Side-chain swaps in a minibinder against a Cytophagales protein

The starting design was a 93-residue minibinder that sat with its third and fourth helices against a putative restriction endonuclease domain-containing protein from Cytophagales. However plausible they seem, the structures and binding effects described here were computed, not measured.

Target sequence, possibly one domain of the protein: MTSEEFYTFCQDNPTYKFERDPDGRIFVMPNTGGKTGIRNSKLNLRVGIWNEQTNAGEVFDSSTAFDLPDGSTRSPDVAWVSRERWDALTEQQQEKFPPVCPDFVIELLRADVRSPSDSLSVTKKKMTDVWIKNGCRLAWLIDPKSQTTHIFRANGEIQIIEGFDKSLSGETVLPGFTLTL

Starting binder sequence: LKDQIARLEKILEQVENGEIKDLQATIDELQRILNEVRGVISDSEFGEQLLDLMRDILRDSPGSEVARQQILALIKAFISLFLWELRKILAAQ

Helix 3 lay along a target strand. Binder Phe46 nestled among target Phe9, Phe18, Ile26, Phe27 and Val28, while binder Gln49, Leu50 and Leu53 gathered around Val28. Farther along, binder Asp60 formed a salt bridge with target Arg114, which also lay near the like-charged binder Arg59. On helix 4, Gln70, Ala73 and Leu74 met the target loop carrying Thr15 and Tyr16. Binder Ala77 touched target Asn13, binder Ser80 touched target Phe9, and binder Trp84 rested against target Met1 and Glu5.

The first mutant, L50F+L74R, was strongly disfavored by the calculation relative to the start. The two leucines had covered target Val28 and Tyr16, respectively, and the mutant could not be placed reliably on the target. Crowding by the ring or burial of the new charge could have been responsible, but the swaps were not tested separately.

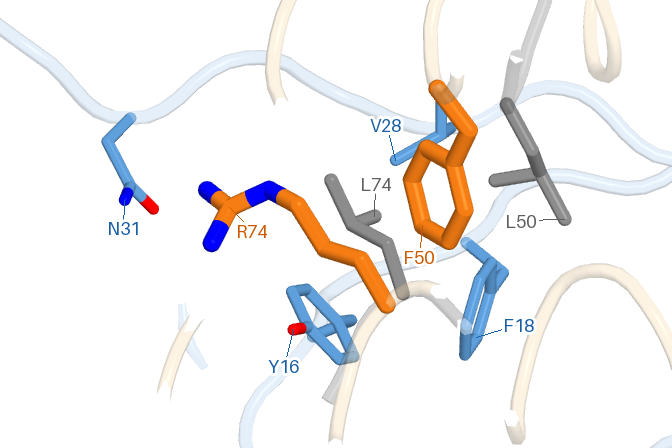
L50F+L74R beside target Tyr16, Phe18, Val28 and Asn31, with old side chains gray, new ones orange and target residues blue. Each close-up shows one of several predicted models, with close polar atoms joined by dashes; a bond that most other predictions lack is treated as absent in the text.

Q49W was expected to be a much weaker binder. Binder Gln49 had leaned on target Phe27 and hydrogen-bonded to the backbone of Val28, whereas tryptophan gave no dependable complex. A slim, flexible amide suits the exposed backbone of a strand, and a bulky indole probably could not take its place.

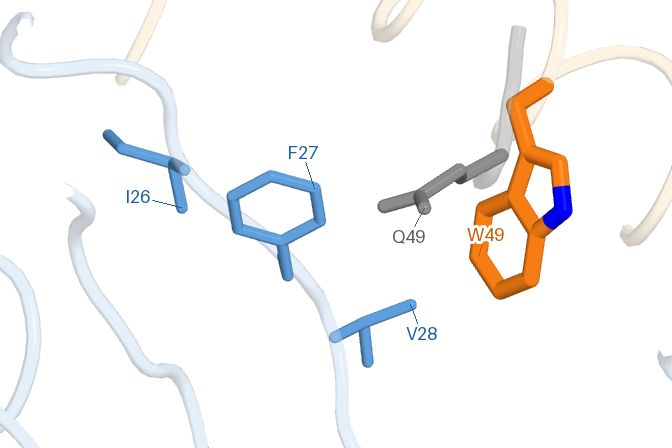
Q49W beside target Ile26, Phe27 and Val28.

L53M+I79S was strongly favored by the calculation and became the running best. Binder Leu53 had reached only target Val28, but the longer, more flexible methionine spanned Val28 and Tyr16. Position 79 made no lasting target contact in either form. Elsewhere, binder Lys76 gained a hydrogen bond to the backbone of target Asp12, binder Ser80 left target Phe9 to bond with Asn13, and binder Leu81 settled against Phe9. The salt bridge to target Arg114 disappeared. Methionine's reach is an appealing explanation, though I79S may have helped reseat helix 4.

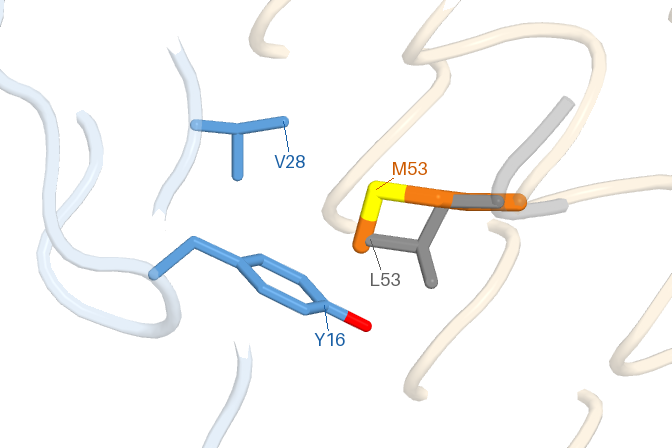
L53M with target Tyr16 and Val28.

Built on that design, A77W+W84V was heavily disfavored, and no trustworthy binding arrangement emerged. Binder Ala77 had sat close enough to target Asn13 to hydrogen-bond through its own backbone, probably leaving little room for tryptophan. Binder Trp84 had covered target Met1 and Glu5 and bonded to the latter, which valine's side chain cannot do. Either swap could have done the damage.

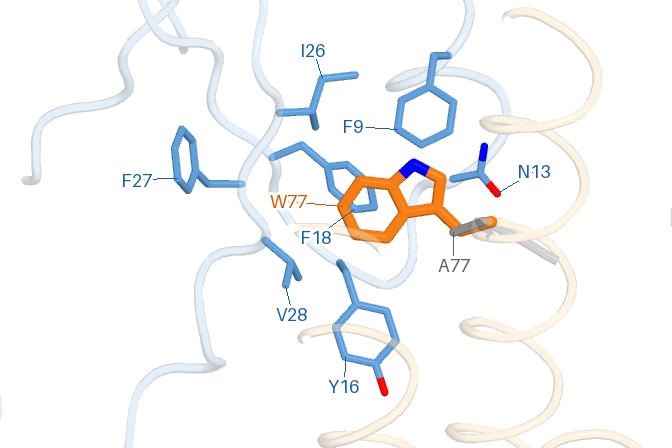
A77W overlaid on the earlier pose, near target Phe9, Asn13, Tyr16 and Phe18.

L50V was expected to be a stronger binder and was carried forward. Valine kept leucine's contact with target Val28, while binder Glu45 gained contact with target Phe27 and binder Phe46 lost touch with target Phe9. The shorter hydrophobic side chain may have let helix 3 settle more comfortably against the strand.

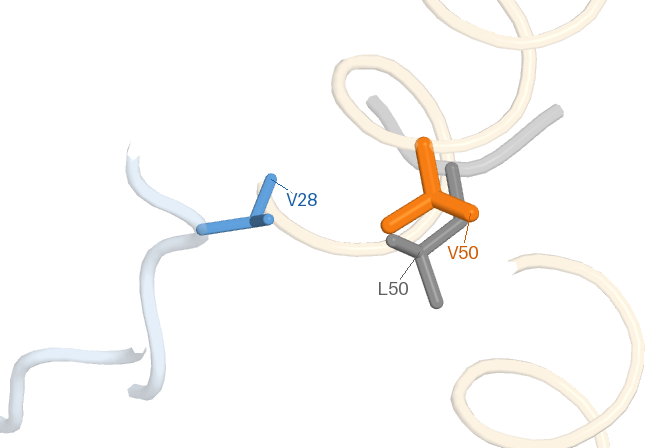
L50V next to target Val28.

For L81A+K88L, the prediction was a much weaker binder. Binder Leu81 had filled a hydrophobic patch of target Met1, Phe9 and Ile26, of which alanine reached only Phe9. Binder Lys88 had merely grazed target Glu5, and its replacement found no regular partner. Helix 3 also lost contacts with target Phe27 and Val28. Underfilling at position 81 seems the likelier cause, although it was not isolated.

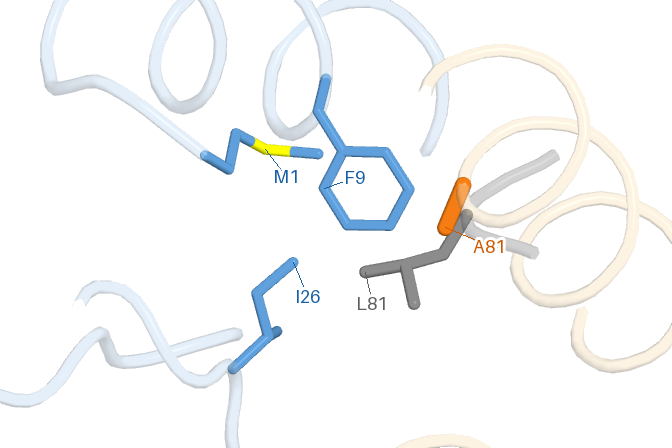
L81A among target Met1, Phe9 and Ile26.

F46V+W84K was strongly disfavored by the calculation. It removed the binder ring seated among target Phe18, Ile26, Phe27 and Val28 together with the one covering Met1 and Glu5, and the binder's placement became uncertain. Neither valine nor lysine offers a broad, flat face, so both losses may have mattered.

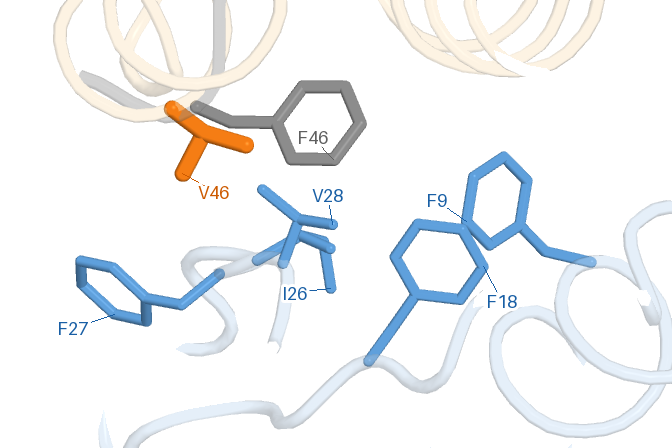
F46V overlaid on the earlier pose, among target Phe9, Phe18, Ile26, Phe27 and Val28.

W84N alone was expected to be a far weaker binder, and it yielded no convincing complex. This isolated the importance of binder Trp84. Asparagine can donate a hydrogen bond, but it presumably lacked the reach to target Glu5 and the nonpolar surface to cover Met1.

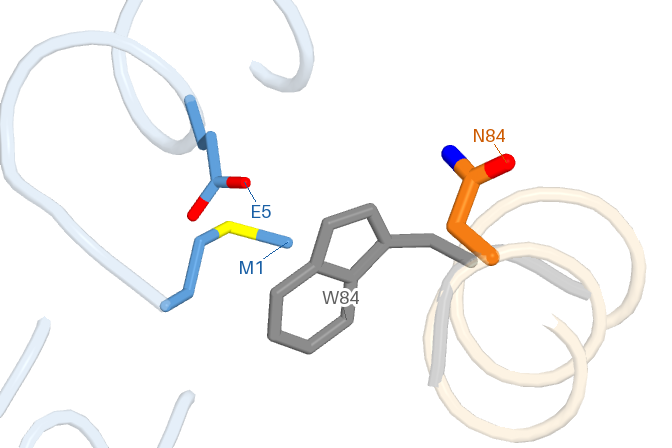
W84N overlaid on the earlier pose, beside target Met1 and Glu5.

L81V was essentially neutral in the calculation, so leucine stayed. Valine gave up target Met1 but held Phe9 and Ile26. Meanwhile, binder Ser80 regained target Phe9 and binder Ala77 lost its packing against target Asn13. Covering both Phe9 and Ile26, as alanine had not, may be enough at position 81.

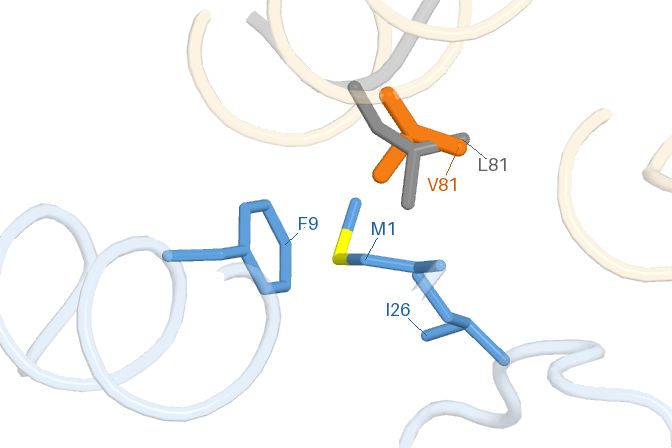
L81V among target Met1, Phe9 and Ile26.

V50M was disfavored relative to the running best. Although longer than valine, methionine only brushed target Val28, and binder Glu45 lost its contact with target Phe27. Valine had now outranked both leucine and methionine, suggesting that this site suited a compact side chain.

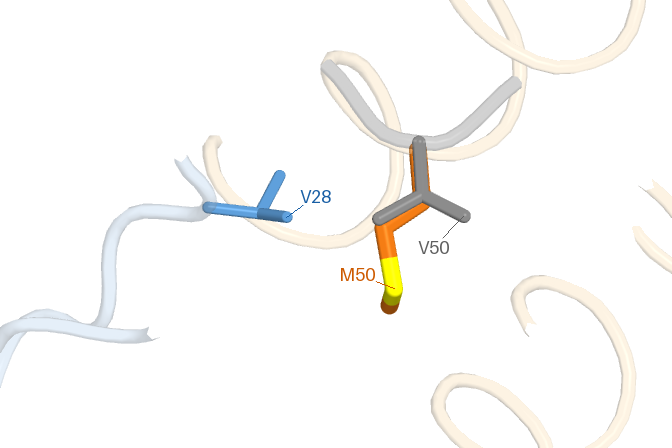
V50M next to target Val28.

With M53I+K76L, a weaker binder was expected. Binder Met53 had stretched across target Tyr16, Val28 and Pro30, whereas isoleucine met only Val28. Leucine at 76 could not replace lysine's hydrogen bond to the backbone of target Asp12, and it just skimmed Asp12 and Asn13. Each swap removed an interaction, so the cost could not be assigned to one.

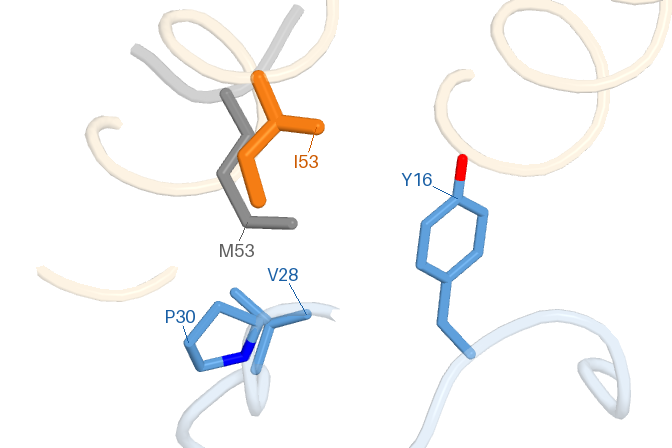
M53I with target Tyr16, Val28 and Pro30.

Q70E+A73K was disfavored by the calculation. The backbone of binder Gln70 had hydrogen-bonded to target Tyr16, and binder Ala73 had fitted against Thr15 and Tyr16. In the mutant, the glutamate scarcely reached Tyr16, the lysine kept only Thr15, and binder Ala77 lost contact with target Phe18. The pair appeared to loosen helix 4 from the target loop.

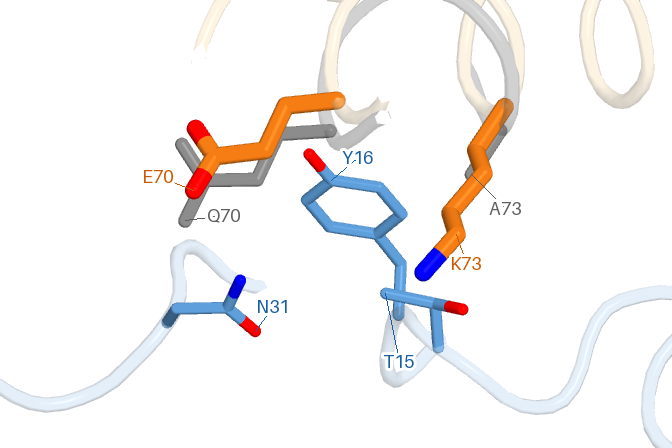
Q70E+A73K near target Thr15, Tyr16 and Asn31.

V50A+A77Q was expected to be a far weaker binder, and its position on the target could not be settled. Binder Val50 had rested on target Val28, and binder Ala77 had tucked against target Asn13 and Phe18. Alanine may have been too short to cover Val28, while glutamine may have crowded the close approach at 77. Because one side chain shrank as the other grew, neither explanation was tested alone.

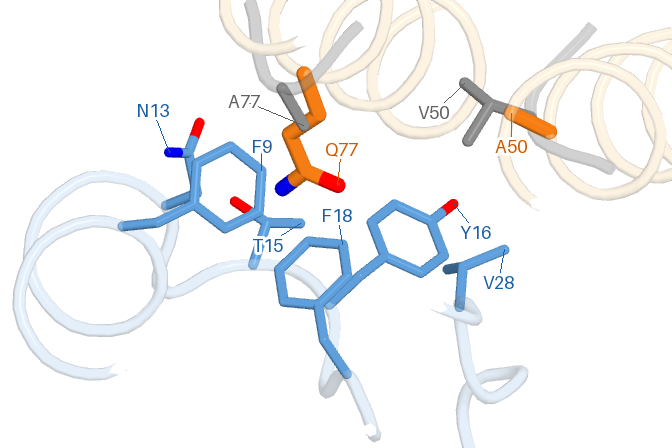
V50A+A77Q near target Phe9, Asn13, Tyr16, Phe18 and Val28.

R59K+L81Y was expected to bind about as well as the running best and was not kept. Lysine at 59 no longer sat close to the like charge of target Arg114, while tyrosine at 81 covered target Met1, Phe9 and Ile26 as leucine had. Unless opposing effects cancelled, the patch accepted an aromatic ring and the repulsion mattered little.

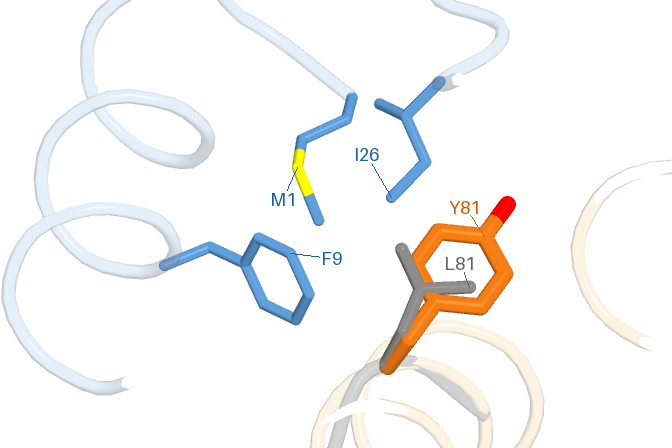
L81Y among target Met1, Phe9 and Ile26.

D43F+I75Q was favored by the calculation and took over as the running best. Binder Asp43, in the loop before helix 3, had hydrogen-bonded to the backbone of target Ile26, and phenylalanine instead lay against that hydrophobic residue. Position 75, on helix 4, had no consistent target partner before or after. Binder Glu45 moved from target Phe27 into a salt bridge with target Arg25, while binder Phe46 and Val50 lost touch with target Phe27 and Val28, respectively. The new nonpolar contact and charge pair may have outweighed those losses, though an indirect contribution from I75Q could not be excluded.

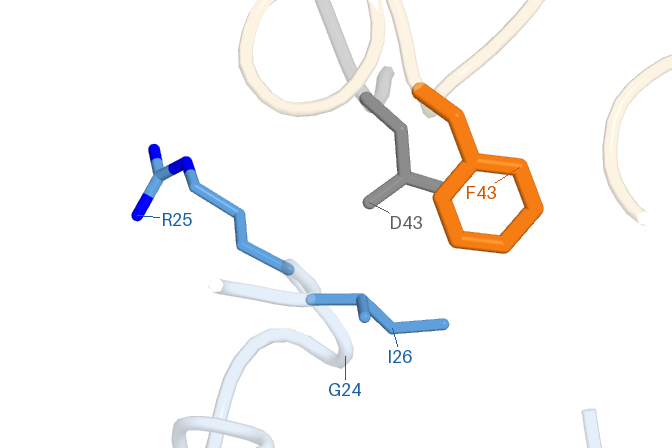
D43F beside target Gly24, Arg25 and Ile26.

Q70E on its own left the predicted binding about unchanged, and glutamine was retained. The hydrogen bond to target Tyr16 survived, since it came from the binder's backbone, and glutamate closely matches glutamine in shape. This pointed to A73K as the likelier burden in the earlier pair, although the surrounding design had changed in the meantime.

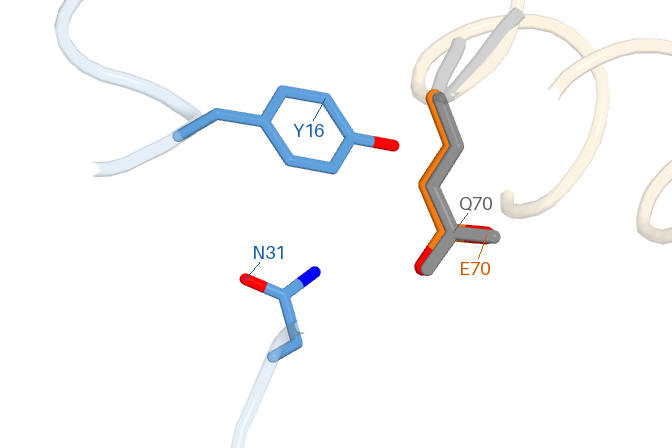
Q70E near target Tyr16 and Asn31.

Q70L was heavily disfavored by the calculation. Where glutamine and glutamate had both supported the backbone bond to target Tyr16, leucine produced no reliable complex. A backbone contact does not explain such dependence on the side chain. The position may need a polar group or a less branched shape.

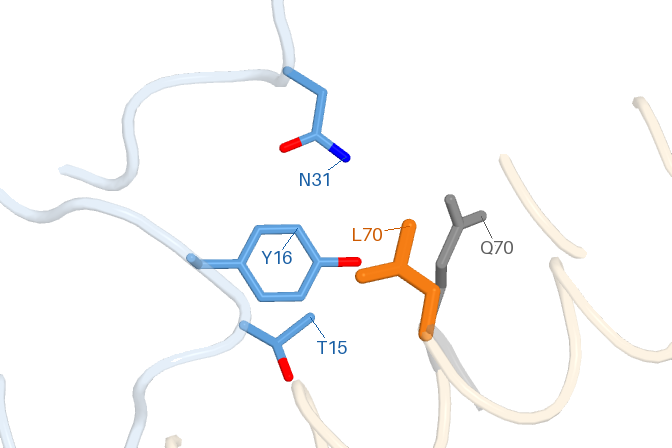
Q70L overlaid on the earlier pose, near target Thr15, Tyr16 and Asn31.

The best design overall carried D43F+L50V+L53M+I75Q+I79S. It was expected to be a much stronger binder than the start, and its interface was modelled with confidence.

Final binder sequence: LKDQIARLEKILEQVENGEIKDLQATIDELQRILNEVRGVISFSEFGEQVLDMMRDILRDSPGSEVARQQILALQKAFSSLFLWELRKILAAQ

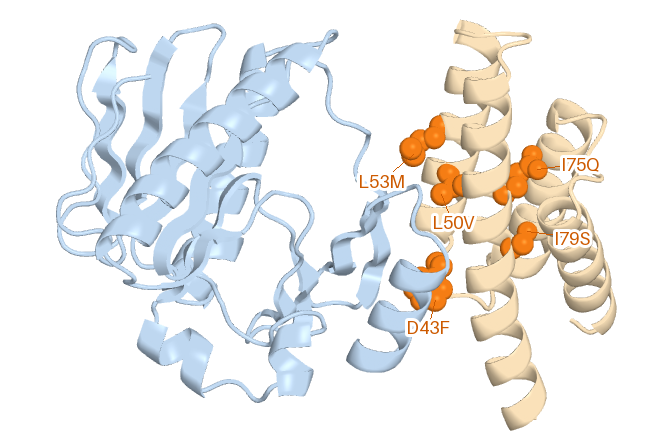
The whole final complex, with the target pale blue, the binder pale orange and the side chains that differ from the start as orange spheres.

Taken together, the predictions favored a binder that covered the target's hydrophobic surface around Phe9, Tyr16, Phe18, Ile26 and Val28 with side chains of well-matched size. On binder helix 3, that meant an aromatic ring at 46, a slender glutamine at 49 to bond with the strand backbone, a compact valine at 50 and a flexible methionine at 53, with phenylalanine at 43 in the preceding loop. On helix 4, it meant leucine at 74, tryptophan at 84 over target Met1 and Glu5, and a largely nonpolar residue at 81, where valine, leucine and tyrosine all appeared acceptable. Small alanines at 73 and 77 seemed to let the helix approach the target loop. Around the edges, binder Lys76 bonded to the backbone of target Asp12, binder Glu45 paired with target Arg25, and position 70 accepted glutamine or glutamate.

The clearest things to avoid, because they were disfavored as single swaps, were tryptophan at 49, methionine at 50, leucine at 70 and asparagine at 84. Paired swaps also argued, less directly, against shrinking 46, putting phenylalanine or alanine at 50, enlarging 73 or 77, placing a charge at 74 and cutting 81 down to alanine.